# Nanobody replacements against an HTH rpiR-type domain-containing protein

The target is an HTH rpiR-type domain-containing protein: MSKYNKLWQYIKDNKAGDFELSFDELGQQAGVALDHSFLRYKKELPAYGFEVQKISLKNKVVKFHQL

The starting nanobody, numbered sequentially rather than by an antibody scheme: ELQLVESGGGLVQAGGSLTVSCAASGDVFNILAMGWSRQAPGKERELVAEIDNDGNTDYADTVKGRFTISRDNAKNTLYLQMNSLKPEDTAMYYCAALQIRRGRWVEHWGQGTQVTVSG

All structures here are computed, and every effect on binding is a prediction that no experiment has tested.

## Trial 1: R102Q and V106S

The binder bearing R102Q and V106S is predicted to engage the target more tightly than the starting design does, and becomes the incumbent. Both positions lie in CDR3. Arg102 has no stable target contact, whereas Gln102 forms a backbone-to-backbone hydrogen bond with target Leu34. Position 106 makes no lasting contact as either residue. In CDR1, Phe29 takes over from Asn30 against target His36. Neither replacement can take the credit alone.

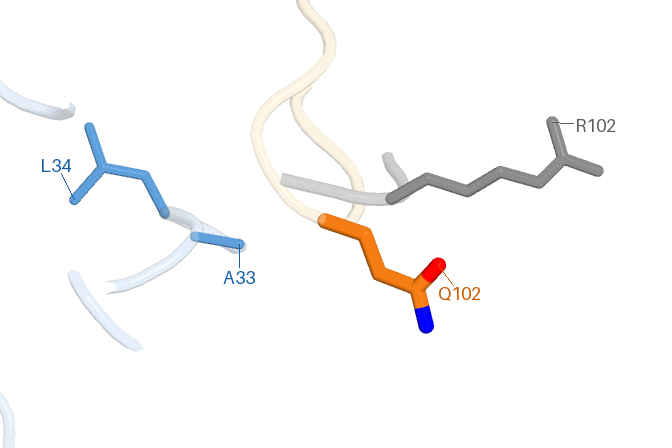
R102Q beside target Ala33 and Leu34, with the old side chain gray, the new one orange and target residues blue. Dashes in these pictures mark polar contacts in a single prediction; the text follows the consensus of the predictions, so the two can differ.

## Trial 2: W105T

W105T is expected to make the binder more potent at binding than the incumbent, and is carried forward. In CDR3, Thr105 rests against target Phe23, as the tryptophan does. Binder Leu32 and Ile100 now reach that ring too, although Gln102 loses its hydrogen bond to target Leu34. The smaller side chain may leave room for other hydrophobic residues to close around the phenylalanine.

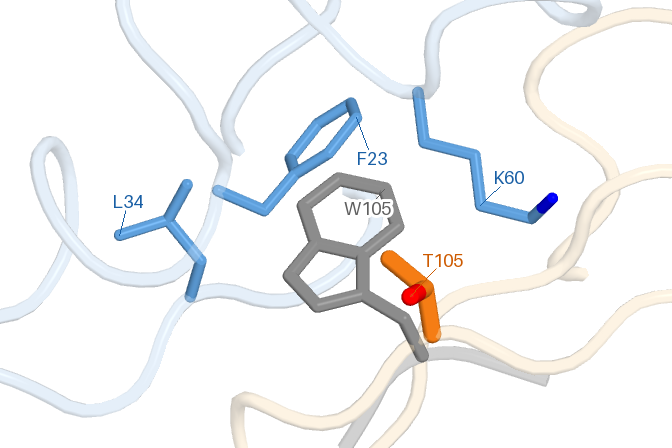
W105T with target Phe23, Leu34 and Lys60.

## Trial 3: N30G and N53D

Following N30G and N53D, predicted binding is enhanced, and both replacements join the incumbent. In CDR2, Asp53 keeps the asparagine's packing against target Leu39 and adds a salt bridge to target Lys42. In CDR1, Gly30 gives up a hydrogen bond to target His36. Binder Leu32 and Ala33 also gain contact with target Ile55 and Leu57, respectively. An acid facing a lysine is a plausible source of the gain, but this trial does not separate the replacements.

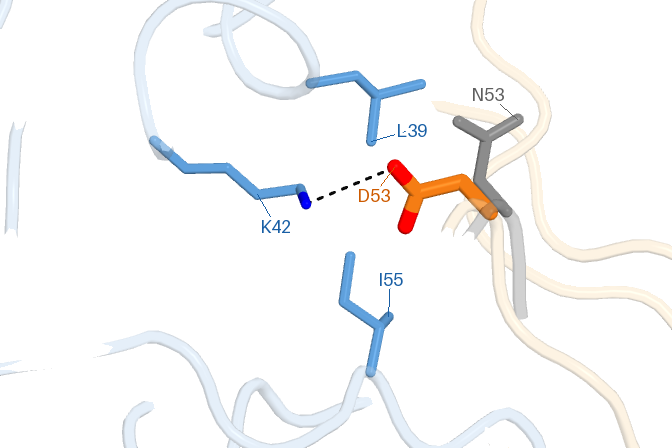
N53D with target Leu39, Lys42 and Ile55.

## Trial 4: Q102R

With Q102R, the computed affinity stays about where it was, and the incumbent keeps Gln102. Either side chain only grazes target Ala33, Leu34 and Asp35, which suggests that it contributes little. A new salt bridge between binder Asp54 and target Lys43 brings no net benefit.

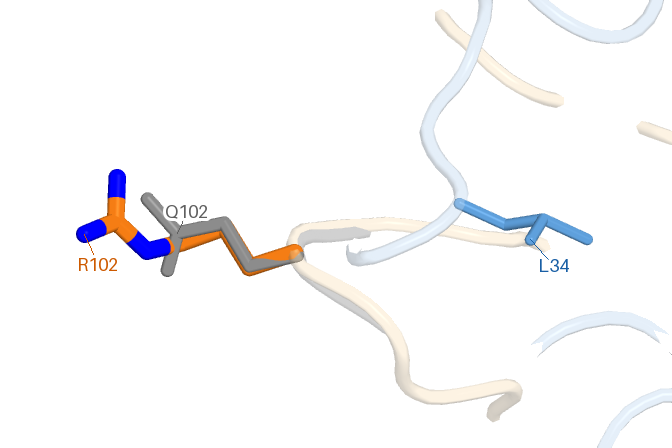
Q102R beside target Leu34.

## Trial 5: E107L

Under E107L, the modeled interface becomes neither clearly stronger nor weaker, so the incumbent stands. Glu107 in CDR3 forms a salt bridge with target Lys60, while leucine merely brushes target Leu57. The bridge may be dispensable, or its loss may be offset as binder Phe29 meets target His36 and binder Asp54 pairs with target Lys43.

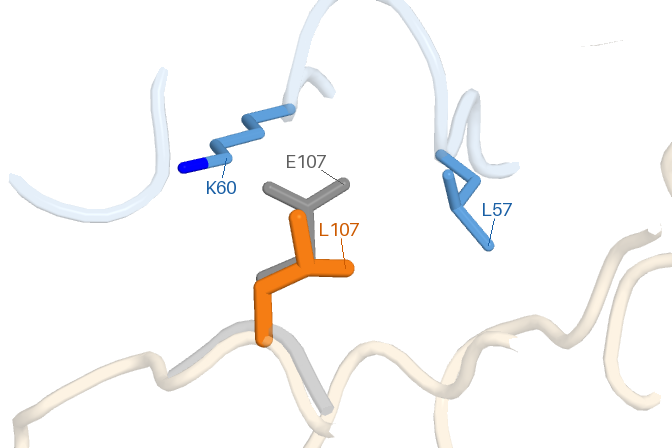
E107L with target Leu57 and Lys60.

## Trial 6: G30N and Q102R

For G30N with Q102R, the predicted binding verdict is unfavorable, and neither is kept. Asn30, like glycine, hardly touches target His36, and Arg102 stays at the fringe. Binder Leu32 loses its packing against target Ile55. Since Q102R alone is neutral, G30N is the likelier cause, perhaps because glycine allows a CDR1 shape that seats Leu32 better.

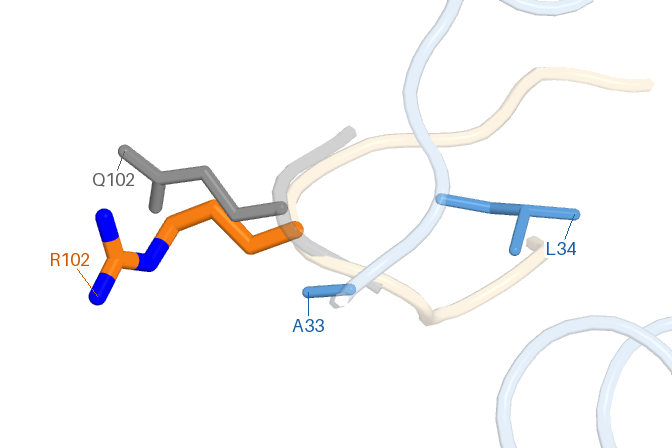
Q102R with target Ala33 and Leu34.

## Trial 7: A33Q and T105W

The binder bearing A33Q and T105W is predicted to engage the target far less tightly than the incumbent does, and is dropped. In the incumbent, CDR1 Ala33 sits against target Leu57 and Thr105 against target Phe23. The variant cannot be placed reliably on the target, so its contacts are unknown. Both replacements add bulk. Earlier designs accommodate Trp105, which makes crowding by Gln33 a reasonable but unproven suspect.

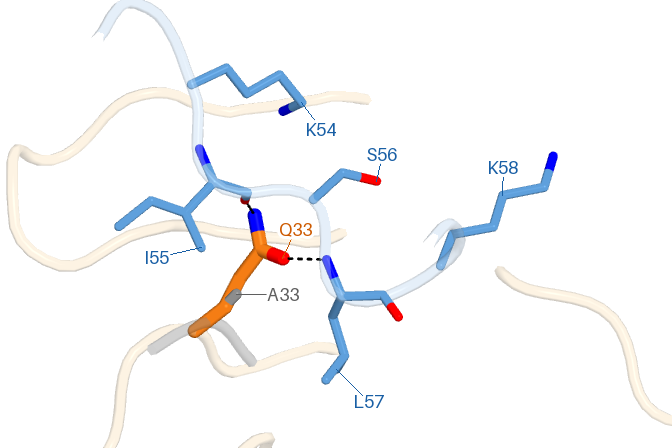
A33Q beside the target segment from Lys54 to Lys58.

## Trial 8: D53R and I100D

D53R and I100D are expected to leave the binder far less potent at binding, and the incumbent stays. No dependable bound arrangement emerges, so only the old contacts offer clues. Arg53 would put a positive charge where aspartate pairs with target Lys42. In CDR3, Asp100 would put an acid where isoleucine lies against target Leu34 and Asp35. Either could bring like charges together.

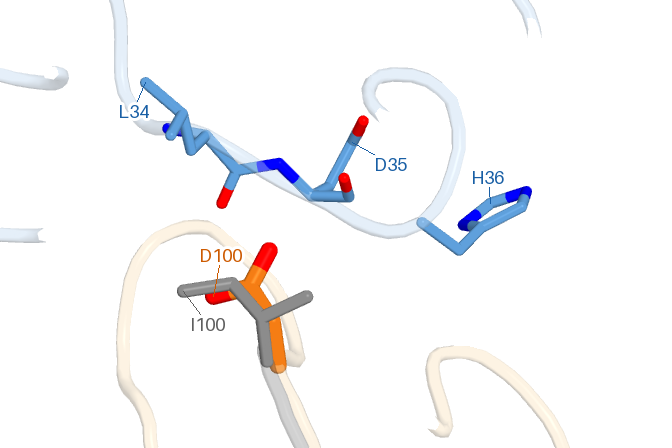
I100D laid onto the earlier design's pose, with target Leu34, Asp35 and His36.

## Trial 9: F29L and D52Y

Following F29L and D52Y, predicted binding is sharply reduced, and the pair is discarded. The variant's position on the target is uncertain. In the incumbent, Phe29 only skims target His36, whereas Asp52 in CDR2 packs against target Ile55 and hydrogen-bonds to its backbone. A bulky tyrosine probably cannot reproduce that close fit, though its effect is not isolated.

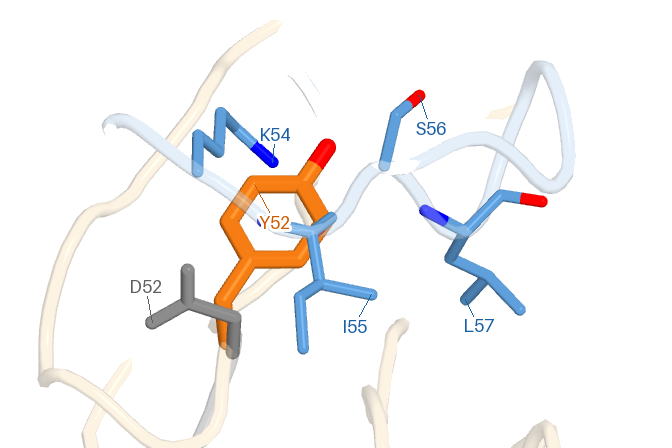
D52Y laid onto the earlier design's pose, with target Lys54, Ile55, Ser56 and Leu57.

## Trial 10: D52L and I100K

With D52L and I100K, the computed affinity falls steeply, leaving the incumbent in place. The model finds no convincing complex. Leucine resembles Asp52 in shape, but its side chain cannot hydrogen-bond to the backbone of target Ile55. Lys100 might attract target Asp35, yet it removes the branched hydrocarbon that fits against target Leu34. Either loss could explain the result.

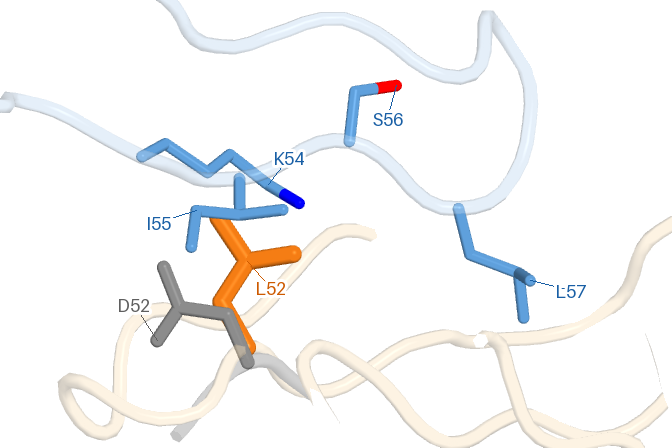
D52L laid onto the earlier design's pose, beside target Lys54 through Leu57.

## Trial 11: L32E, Q102R and S106L

Under L32E, Q102R and S106L, the interface is predicted to become much weaker, and none is adopted. The variant has no reliable placement. In the incumbent, Leu32 of CDR1 nestles among target Phe23, Leu39 and Ile55, while Gln102 and Ser106 make little or no contact. Burying glutamate in that hydrophobic patch is the most plausible cost, although the other replacements may contribute.

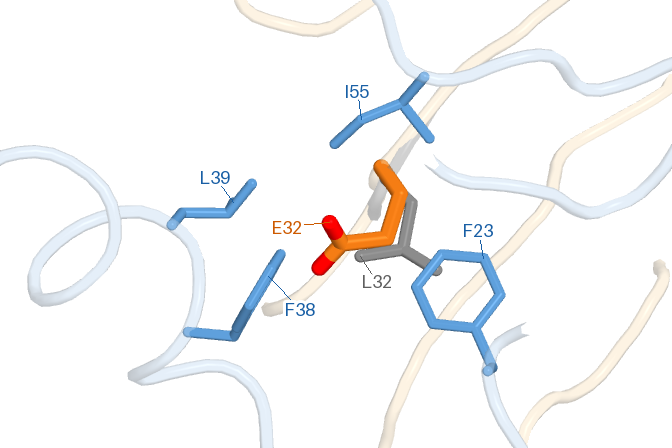
L32E with target Phe23, Phe38, Leu39 and Ile55.

## Trial 12: G103M

For G103M, the modeled binding verdict is unfavorable, so CDR3 keeps Gly103. Methionine preserves the backbone-to-backbone hydrogen bond with target Leu34 and adds packing against target Ala33. These contacts do not explain the decline; the loop may prefer the backbone freedom of glycine.

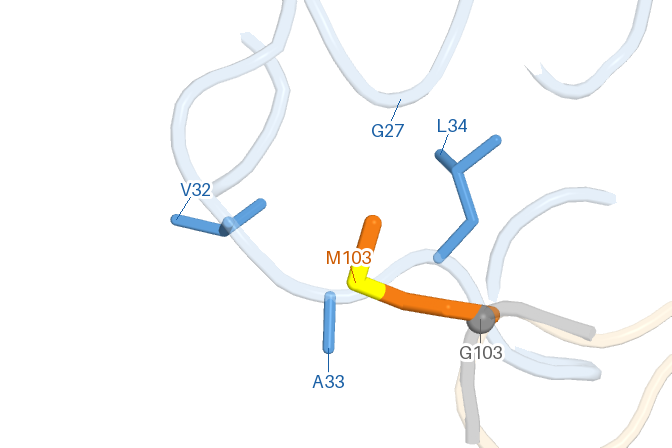
G103M with target Gly27, Val32, Ala33 and Leu34.

## Trial 13: L98Q

The binder bearing L98Q is predicted to hold the target far less tightly than the incumbent does, and is set aside. Leu98 in CDR3 lies against target Leu57 and Lys60, whereas glutamine leaves both for target Phe23. The salt bridge to target Lys54 also passes from binder Glu50 to binder Asp58. A polar amide is probably a poor match for a site lined by leucine, phenylalanine and the hydrocarbon stem of lysine.

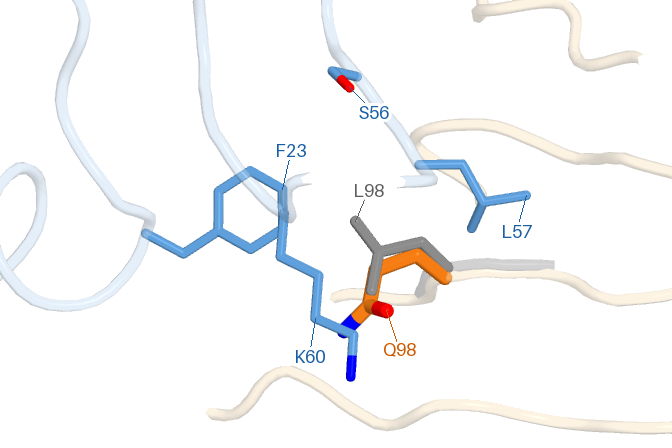
L98Q with target Phe23, Ser56, Leu57 and Lys60.

## Trial 14: L32S and D58N

L32S and D58N are expected to render the binder far less potent at binding, and the incumbent is unchanged. Ser32 still meets target Leu39 and Ile55 but no longer reaches Phe23. In CDR2, Asn58 only grazes target Lys54, against which aspartate packs, and Glu50 loses its salt bridge to that lysine. As in trial 11, losing hydrophobic bulk at position 32 is a likely cause, but it is not tested alone.

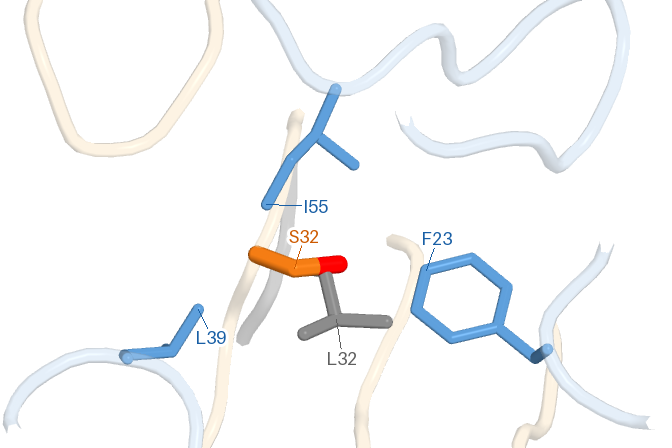
L32S with target Phe23, Leu39 and Ile55.

## Trial 15: F29L, L98W and Q102R

Following F29L, L98W and Q102R, predicted binding is enhanced, and this variant becomes the incumbent. Trp98 retains the leucine's contacts with target Leu57 and Lys60 and extends to Phe23 and Ile55. Binder Leu29 settles against target His36, while Arg102 remains peripheral. The gain comes even though target Lys54 loses its salt bridge with binder Glu50 and its packing with binder Asp58. The broad indole ring plausibly covers the hydrophobic patch better, but Leu29 may share the credit.

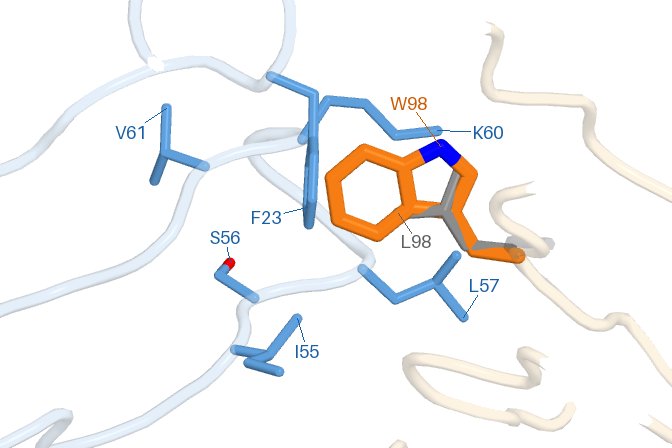
L98W with target Phe23, Ile55, Ser56, Leu57, Lys60 and Val61.

## Trial 16: G30T

With G30T, the computed affinity falls, and Gly30 is retained. Threonine makes only glancing contact with target His36. Around it, binder Leu29, Leu32 and Ala33 lose their packing against target His36, Ile55 and Leu57, respectively, and the restored bridge from binder Glu50 to target Lys54 does not compensate. As with asparagine, a side chain here seems to unseat CDR1.

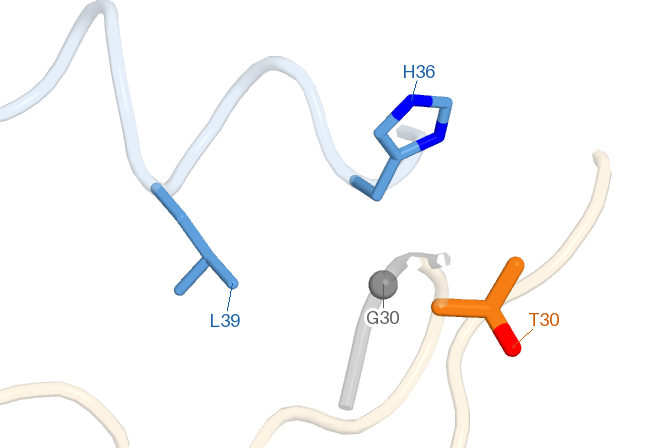
G30T with target His36 and Leu39.

## Trial 17: T57Y and W98Q

Under T57Y and W98Q, the modeled interface becomes much weaker, and neither replacement is kept. In CDR2, Tyr57 loses the backbone hydrogen bond that threonine makes to target Lys54. Gln98 still touches target Phe23 but gives up Ile55, Leu57 and Lys60, and binder Ile100 slips off target Phe23. Trial 13 points to glutamine at position 98 as a major cost, although Tyr57 may add to it.

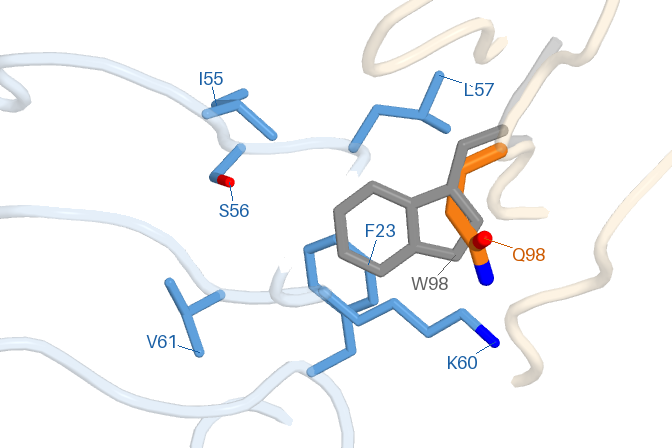
W98Q with target Phe23, Ile55, Ser56, Leu57, Lys60 and Val61.

## The final design and what the target wants

The best design comes from trial 15 and is predicted to bind far better than the start, with a confidently modeled interface. It carries F29L, N30G, N53D, L98W, W105T and V106S, with position 102 back at its original arginine.

Final sequence: ELQLVESGGGLVQAGGSLTVSCAASGDVLGILAMGWSRQAPGKERELVAEIDDDGNTDYADTVKGRFTISRDNAKNTLYLQMNSLKPEDTAMYYCAAWQIRRGRTSEHWGQGTQVTVSG

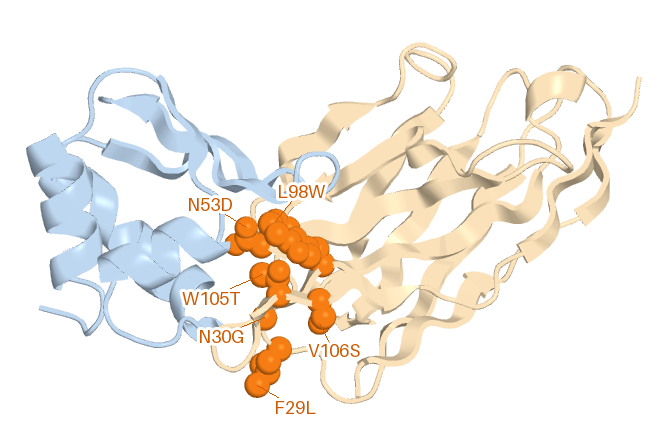
The whole final complex, with the target pale blue, the binder pale orange and side chains that differ from the start as orange spheres.

The predictions favor hydrophobic cover over target Phe23, Leu39, Ile55 and Leu57. Binder Leu32 and Trp98 supply most of it, with Ile100 reaching from target Phe23 to Leu34. Small binder residues appear to help this core fit: glycine at 30 and 103, threonine at 105 and probably alanine at 33.

In CDR2, the predictions favor keeping acidic side chains. Binder Glu50 and Asp52 hydrogen-bond to the target backbone from Ile55 to Lys58, and binder Asp53 and Asp54 pair with target Lys42. Salt bridges to target Lys54 and Lys60 seem less important, and the binder tolerates glutamine at 102 or leucine at 107.

The clearest things to avoid are glutamine at binder position 98 and added bulk at 30, 103 or 105. Combined replacements also argue, less directly, against polar residues at 32, charge at 100, a positive residue at 53, a larger side chain at 33 and the loss of Asp52.